# Editing a nanobody against a DUF2442 protein

The target was a DUF2442 domain-containing protein from Bacillota: MGKITEVILGDDYLVTVRFDNNHSVTINMKKKLHTARFSELRDKQVFNAAKTDGKSVHWPGGISIAISEIMEIVIK

The starting binder was a nanobody (VHH): DVQLVESGGGLVQPGGSLRLSCAASGFTIYQRVMSWFRQAPGKEREFIGAINDEGDIFYYADSEKGRFTISRDNSKNTLYLQMNSLRPEDTAVYYCAAALNPFTDIGLNAEYWGQGTLVTVSS

The predicted pose of the binder on its target:
Amino acid sequence: MGKITEVILGDDYLVTVRFDNNHSVTINMKKKLHTARFSELRDKQVFNAAKTDGKSVHWPGGISIAISEIMEIVIK
Amino acid sequence: DVQLVESGGGLVQPGGSLRLSCAASGFTIYQRVMSWFRQAPGKEREFIGAINDEGDIFYYADSEKGRFTISRDNSKNTLYLQMNSLRPEDTAVYYCAAALNPFTDIGLNAEYWGQGTLVTVSS
């Protein structure tokens, strides 16, 4: 899997990540909001501020999820 | 006996929509990665997308460009494919699969395959 080229934020805490081969992964983050790692994403202003450096999705406050973590789910 | 049975295929005009179902029997789709593939006449089988065991991660190939949505209903032991904005090039036999590792070869390592349902997109 190559680089993240786009992050699309959807309703109800959906995050879509598009890659340079134009495949995409959509993650429902709702179940992860109860964890300390992702709890601040409940604030929609924080959630909607996601950015990417090509290798991960980043939110304010040091919150991130890397390509490698996303791909472990698909590989299972 | 283990089976995956696809249904919901048929003739639809360009721009139309179809919802395909894949009912499992003899095993449960619970805790399995499930996927959709298609094969057009004269072409190799093509990966469409997959949904993880918990139903919260969806992986889609580029070919549908956001027009298709995968979902699952574990209580009905059924996988779904919602297809919108259909085009003639979507004409194919559509298969569901319980893939062991759909990511590494995009659909050739499935544990179980259905027999397929034909979708024809034509005026």

Residues are numbered sequentially along each chain, without an antibody numbering scheme. All structures and effects of edits were computed predictions, not measurements.

The site included a target strand, around N22 to N28, and a helix carrying the hydrophobic I73, V74 and I75. The binder's CDR2 loop and adjoining framework lay along the strand, with D56, F58 and Y60 making backbone hydrogen bonds to target N28, T26 and S24, respectively. Binder I57 and Y59, along with F103 in CDR3, rested against the helix.

Each step edited the baseline, meaning the best design up to that point.

## 1. Positions 52, 56 and 101

The first step combined N to M at position 52, D to T at position 56 and N to M at position 101. In CDR2, N52 had grazed target I73 and D56 had bonded to target N28, while N101 in CDR3 had no stable contact.

The variant was predicted to bind more weakly and was dropped. It could not be placed reliably on the target, and no single edit could be blamed.

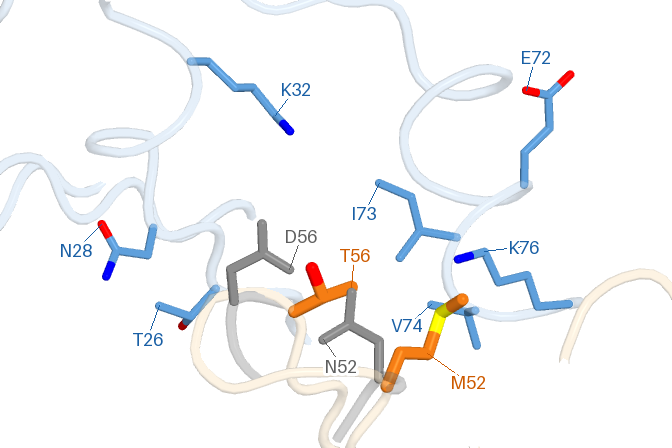
D to T at position 56 and N to M at position 52, overlaid on the baseline pose, with old side chains gray, new ones orange and target residues, including N28 and I73, blue. Only one of the repeated predictions is pictured each time, with dashes for its possible hydrogen bonds; a bond that most other predictions lack is treated as absent in the text.

## 2. Position 58

The edit was F to L at position 58, where the CDR2 phenylalanine had lain against target T26 and paired with its backbone.

Predicted binding was about the same, so the baseline stayed. Leucine preserved both interactions, suggesting that the ring was dispensable.

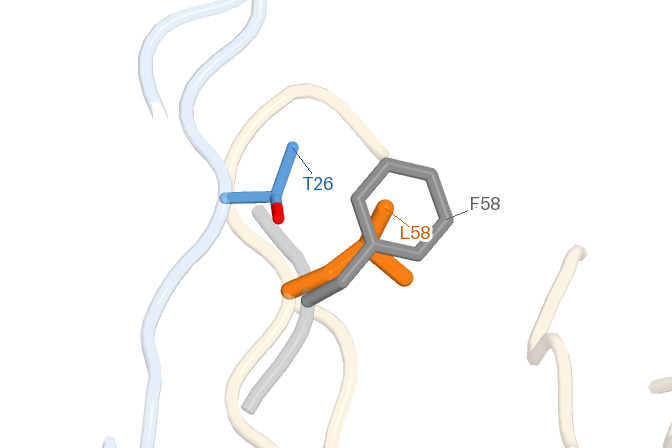
F to L at position 58, beside target T26.

## 3. Position 58

Next, F to E at position 58 replaced the same ring on target T26 with an acidic side chain.

This variant was expected to bind about as tightly as the baseline, and F58 remained. Glutamate lost the packing but kept the backbone bond, which probably mattered more here.

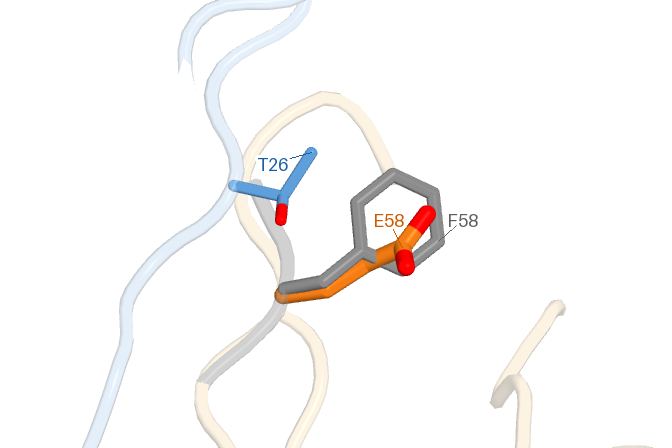
F to E at position 58, next to target T26.

## 4. Positions 56, 58 and 105

This step joined D to G at position 56, F to W at position 58 and D to A at position 105. D56 and F58 had paired with target N28 and T26, while D105 in CDR3 had no lasting partner.

Much weaker binding was predicted, with no dependable pose, and the edits were discarded. Glycine's flexibility may have loosened the paired backbone, though its effect was not isolated.

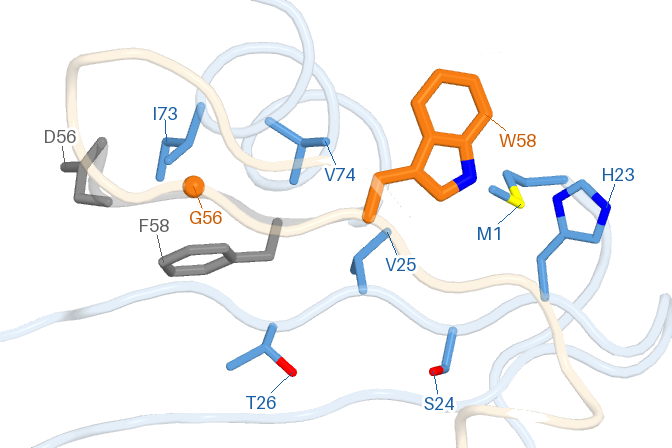
F to W at position 58 and D to G at position 56, with target H23 to T26, I73 and V74.

## 5. Position 52

The edit N to T at position 52 changed a residue that had only brushed target I73.

The design was predicted to bind much more weakly, so N52 stayed. Its placement was uncertain, and so faint a contact hardly explained the loss. Threonine branches close to the backbone and may have disturbed the shape of CDR2.

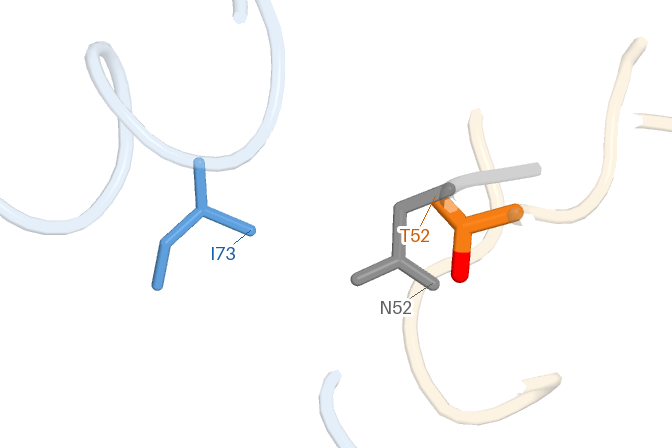
N to T at position 52, near target I73.

## 6. Position 56

Here D to Y at position 56 replaced the aspartate whose backbone had bonded to target N28.

Predicted binding weakened sharply, no clear pose emerged, and the edit was rejected. Tyrosine offers the same backbone groups, so the aspartate side chain may have helped to position them, or the ring may have been too bulky.

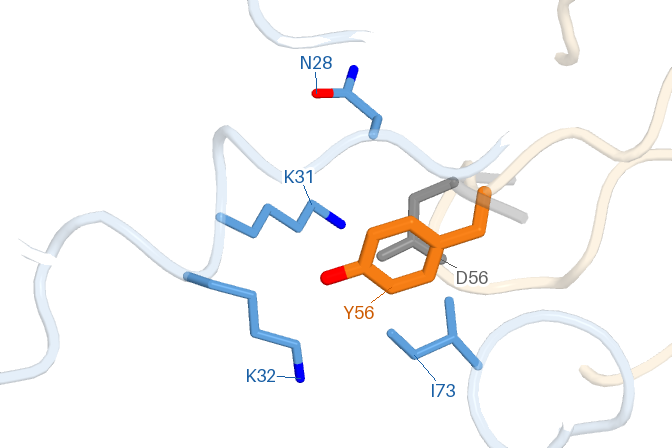
D to Y at position 56, among target N28, K31, K32 and I73.

## 7. Position 52

With N to W at position 52, a large aromatic residue replaced the asparagine at the edge of target I73.

This variant was predicted to bind far more weakly and was set aside. It had no trustworthy pose, perhaps because the loop could not accommodate tryptophan.

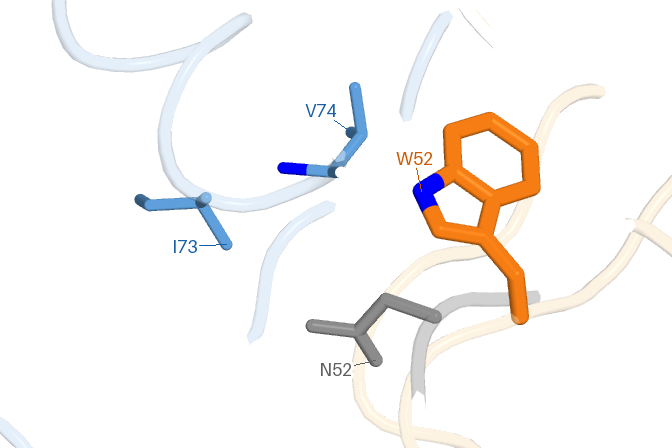
N to W at position 52, with target I73 and V74.

## 8. Positions 52, 56 and 100

The edits were N to Y at position 52, D to K at position 56 and L to D at position 100. N52 had skimmed target I73, D56 had paired with target N28, and L100 in CDR3 had no consistent contact.

Computed binding was much weaker, leaving the baseline unchanged. The pose was unresolved. Bulk at 52 or charge reversal at 56 could have contributed, but the edits could not be separated.

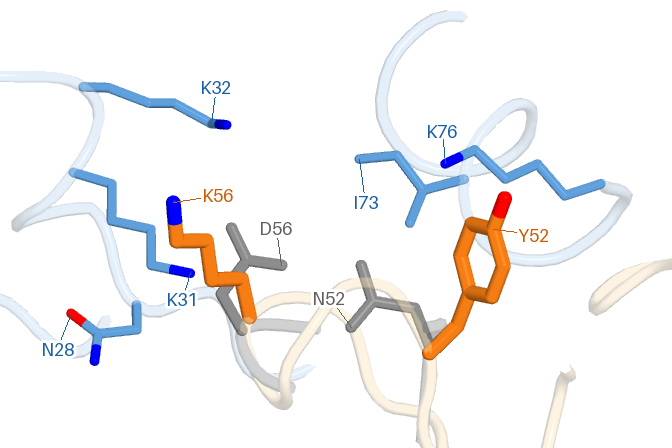
D to K at position 56 and N to Y at position 52, overlaid on the baseline pose near target N28, K31, K32 and I73.

## 9. Position 52

The edit N to S at position 52 shortened the side chain that had lightly touched target I73.

Predicted binding was essentially unchanged, and N52 was retained. Serine kept that light touch, although binder F103 lost its packing against target I75. Since threonine and tryptophan had fared poorly, this position seemed to suit a small, polar residue without branching next to the backbone.

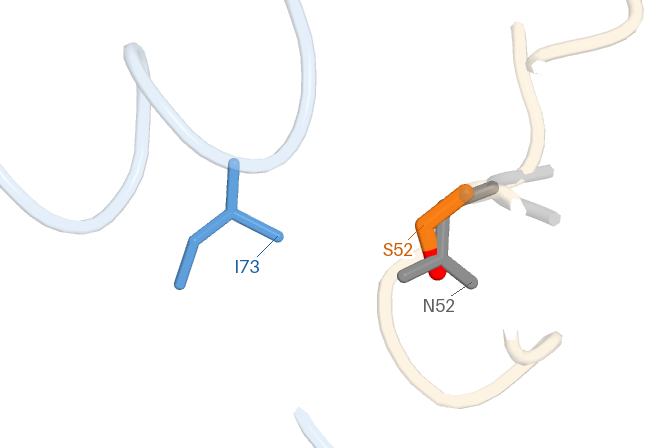
N to S at position 52, beside target I73.

## 10. Positions 56, 58 and 108

This step made D to G at position 56, F to W at position 58 and L to G at position 108. D56 and F58 had bonded to target N28 and T26, and L108 in CDR3 had no regular partner.

The combination was predicted to bind more weakly and was not kept. No reliable pose was found. It shared its CDR2 edits with step 4, casting suspicion on that pair without distinguishing between them.

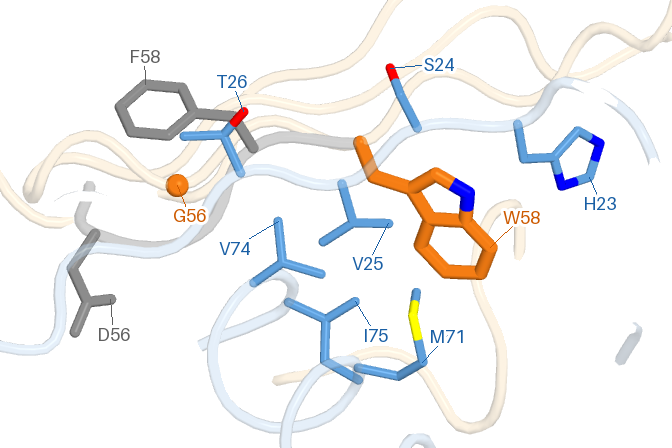
F to W at position 58 and D to G at position 56, with target H23 to T26, M71, V74 and I75.

## 11. Position 59

The edit was Y to T at position 59. This CDR2 tyrosine had nestled against target M1, H23, V25 and V74 and hydrogen-bonded to that histidine.

Binding was predicted to be far weaker, so Y59 stayed. The variant had no settled placement. Threonine was probably too short to replace the ring's contacts or reach useful alternatives.

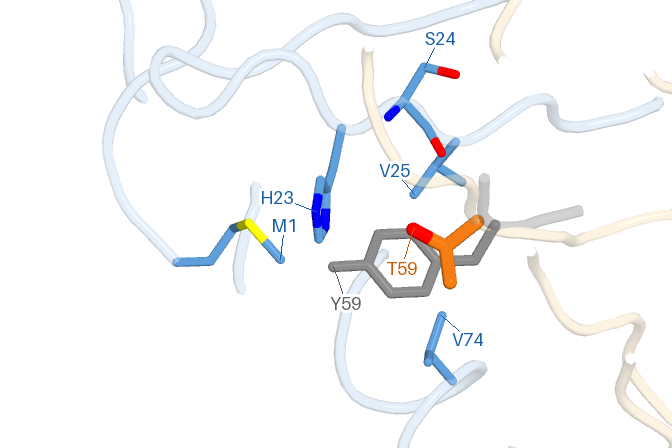
Y to T at position 59, overlaid on the baseline pose by target M1, H23, V25 and V74.

## 12. Position 58

On its own, F to W at position 58 enlarged the ring lying against target T26.

The design was predicted to bind more tightly and became the baseline. W58 kept the same packing and backbone bond, so the contacts did not explain the gain, though a broader ring may have covered more surface. The losses in steps 4 and 10 now pointed toward the accompanying edits, particularly the shared G56.

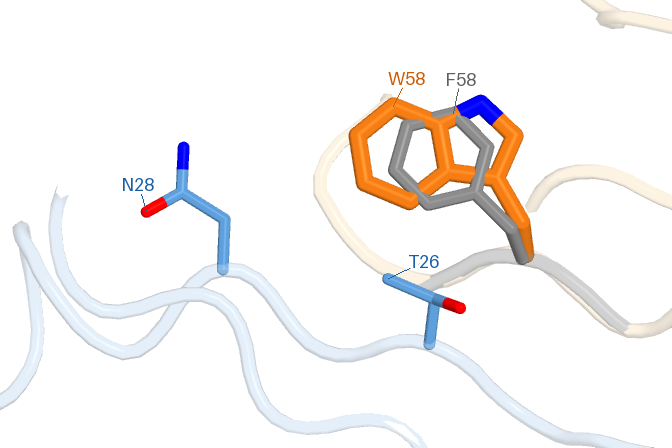
F to W at position 58, with target T26 and N28.

## 13. Position 100

The edit L to G at position 100 removed a CDR3 side chain with no persistent target contact.

Predicted binding held level, and the baseline kept L100. Glycine made no stable contact either, consistent with a position outside the interface.

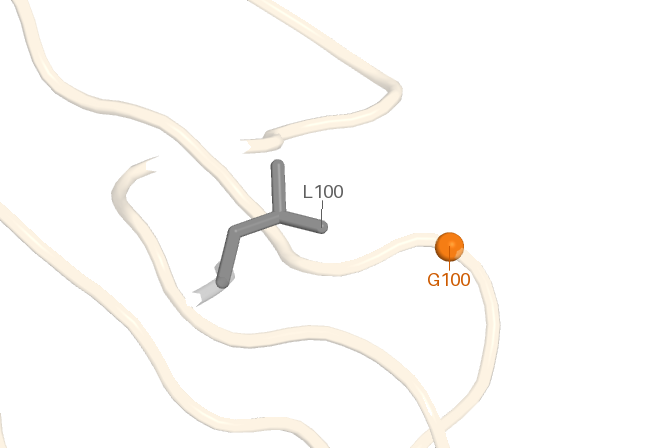
L to G at position 100, with the old binder overlaid on the new pose and no target residue close enough to draw.

## 14. Positions 56, 101 and 103

This step combined D to G at position 56, N to T at position 101 and F to L at position 103. D56 had bonded to target N28, while neither N101 nor F103 steadily touched the target in this baseline.

The variant was expected to bind much more weakly and was discarded. Its pose was uncertain. Every design lacking D56 had fared worse, making that edit a plausible but unproven cause.

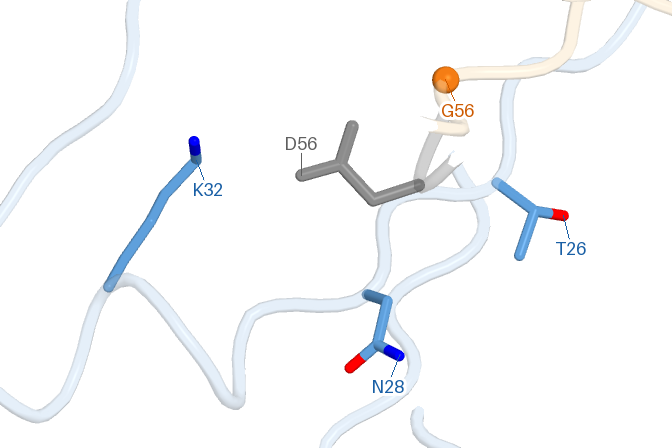
D to G at position 56, overlaid on the baseline pose near target T26, N28 and K32.

## 15. Positions 31, 100 and 102

The edits were Q to D at position 31 in CDR1, with L to G at position 100 and P to L at position 102 in CDR3. Q31 and L100 had no stable contacts, and P102 had grazed target V74 and I75.

Little changed in predicted binding, and none of the edits was kept. L102 packed against target V74, binder E54 gained a salt bridge to target K31, and binder W58 reached target L14. Added contacts thus did not guarantee a better prediction, perhaps because a more flexible CDR3 offset them.

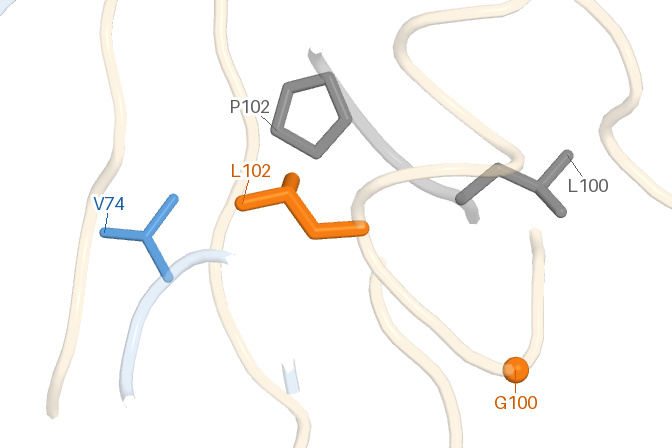
P to L at position 102 and L to G at position 100, with target V74 and the old binder overlaid on the new pose.

## 16. Position 106

The edit I to V at position 106 trimmed a CDR3 residue that had no regular target partner.

Tighter binding was predicted, and V106 joined W58 in the baseline. Valine also lacked a stable contact, leaving the gain unexplained, although an indirect effect on loop shape was possible.

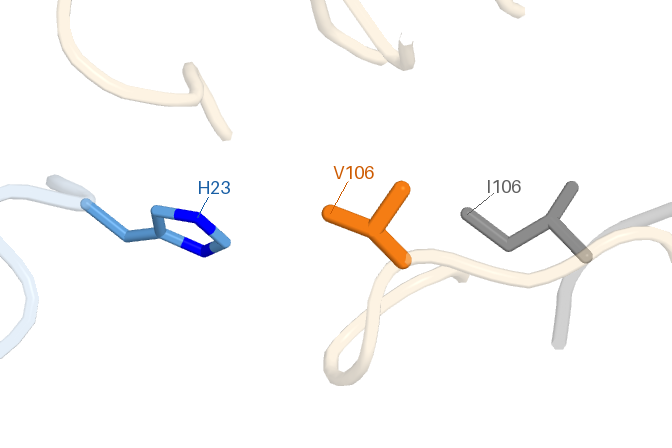
I to V at position 106, with target H23 and the old binder overlaid on the new pose.

## 17. Positions 59, 102 and 104

This step brought Y to R at position 59, P to L at position 102 and T to Y at position 104. Y59 had packed along target H23, S24 and V25 and hydrogen-bonded to the histidine. P102 and T104 had rested on target I75 and V74, respectively.

The design was predicted to bind much more tightly, and all three edits entered the baseline.

The pose shifted, moving the strand pairing by one residue. Binder R59 now paired with the backbone of target S24 and hydrogen-bonded to target T26, whose backbone paired with binder I57. Binder W58 occupied the patch that Y59 had originally covered. L102 packed against target I75 and bonded to its backbone, while Y104 had no lasting contact.

Elsewhere, binder V33 and N52 gained packing against target K76, and N52 bonded to the backbone of target I73. Binder D56 lost its backbone-to-backbone bond with target N28, and binder I57 left target I27 and I73.

Arginine's long, polar side chain may have favored the new alignment, and leucine supplied a backbone NH that proline lacks. No edit could take sole credit, especially as L102 had appeared in step 15 without a net gain.

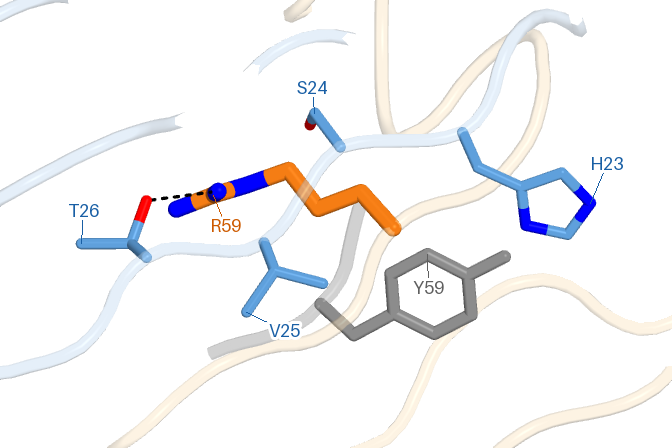
Y to R at position 59, alongside target H23, S24, V25 and T26.

## 18. Position 57

The edit I to T at position 57 changed the CDR2 residue now paired with the backbone of target T26.

Predicted binding fell steeply, and I57 was retained. No reliable pose remained. The backbone bond alone did not explain this, but isoleucine's larger, nonpolar side chain may have supported the binder's strand.

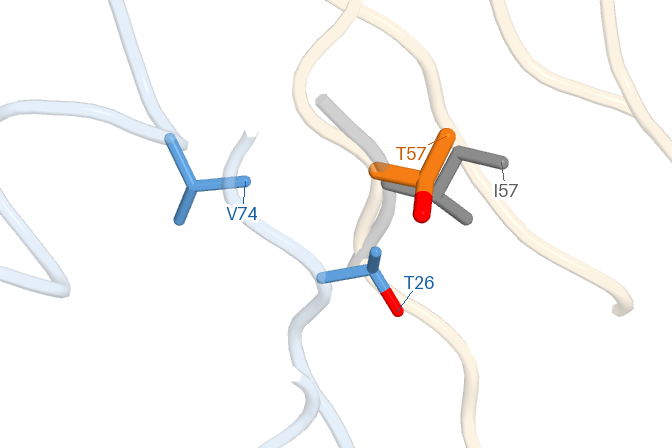
I to T at position 57, near target T26 and V74.

## The best design and what the target favors

The best design came from step 17: DVQLVESGGGLVQPGGSLRLSCAASGFTIYQRVMSWFRQAPGKEREFIGAINDEGDIWRYADSEKGRFTISRDNSKNTLYLQMNSLRPEDTAVYYCAAALNLFYDVGLNAEYWGQGTLVTVSS

It carried W58, R59, L102, Y104 and V106, and was predicted to bind far more tightly than the start, with a confidently modelled interface.

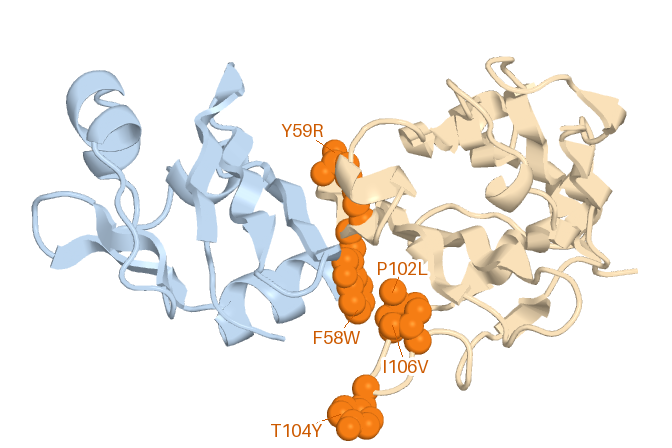
The whole final complex, with the target pale blue, the binder pale orange and side chains that differ from the start as orange spheres.

The predictions favor a binder that pairs with the target's strand and covers the neighboring hydrophobic surface. Binder I57, R59 and A61 supplied backbone bonds to target T26, S24 and N22. A large aromatic residue suits position 58, where tryptophan packed against target M1, H23, V25, M71, V74 and I75. Arginine at 59 and leucine at 102 were favored as part of a set with Y104.

Acidic side chains appear to suit the edges, where binder E54 and E64 formed salt bridges with target K31 and R18, though neither position was edited. Valine was preferred to isoleucine at 106, for no evident reason.

The predictions also favor keeping asparagine or serine at 52, aspartate at 56 and hydrophobic isoleucine at 57. In the final pose, D56 still hydrogen-bonded to the backbone of target N28 and packed against target I27 and V74. The edits to avoid, on these predictions, are bulky residues at 52, replacement of D56, and threonine at 52, 57 or 59.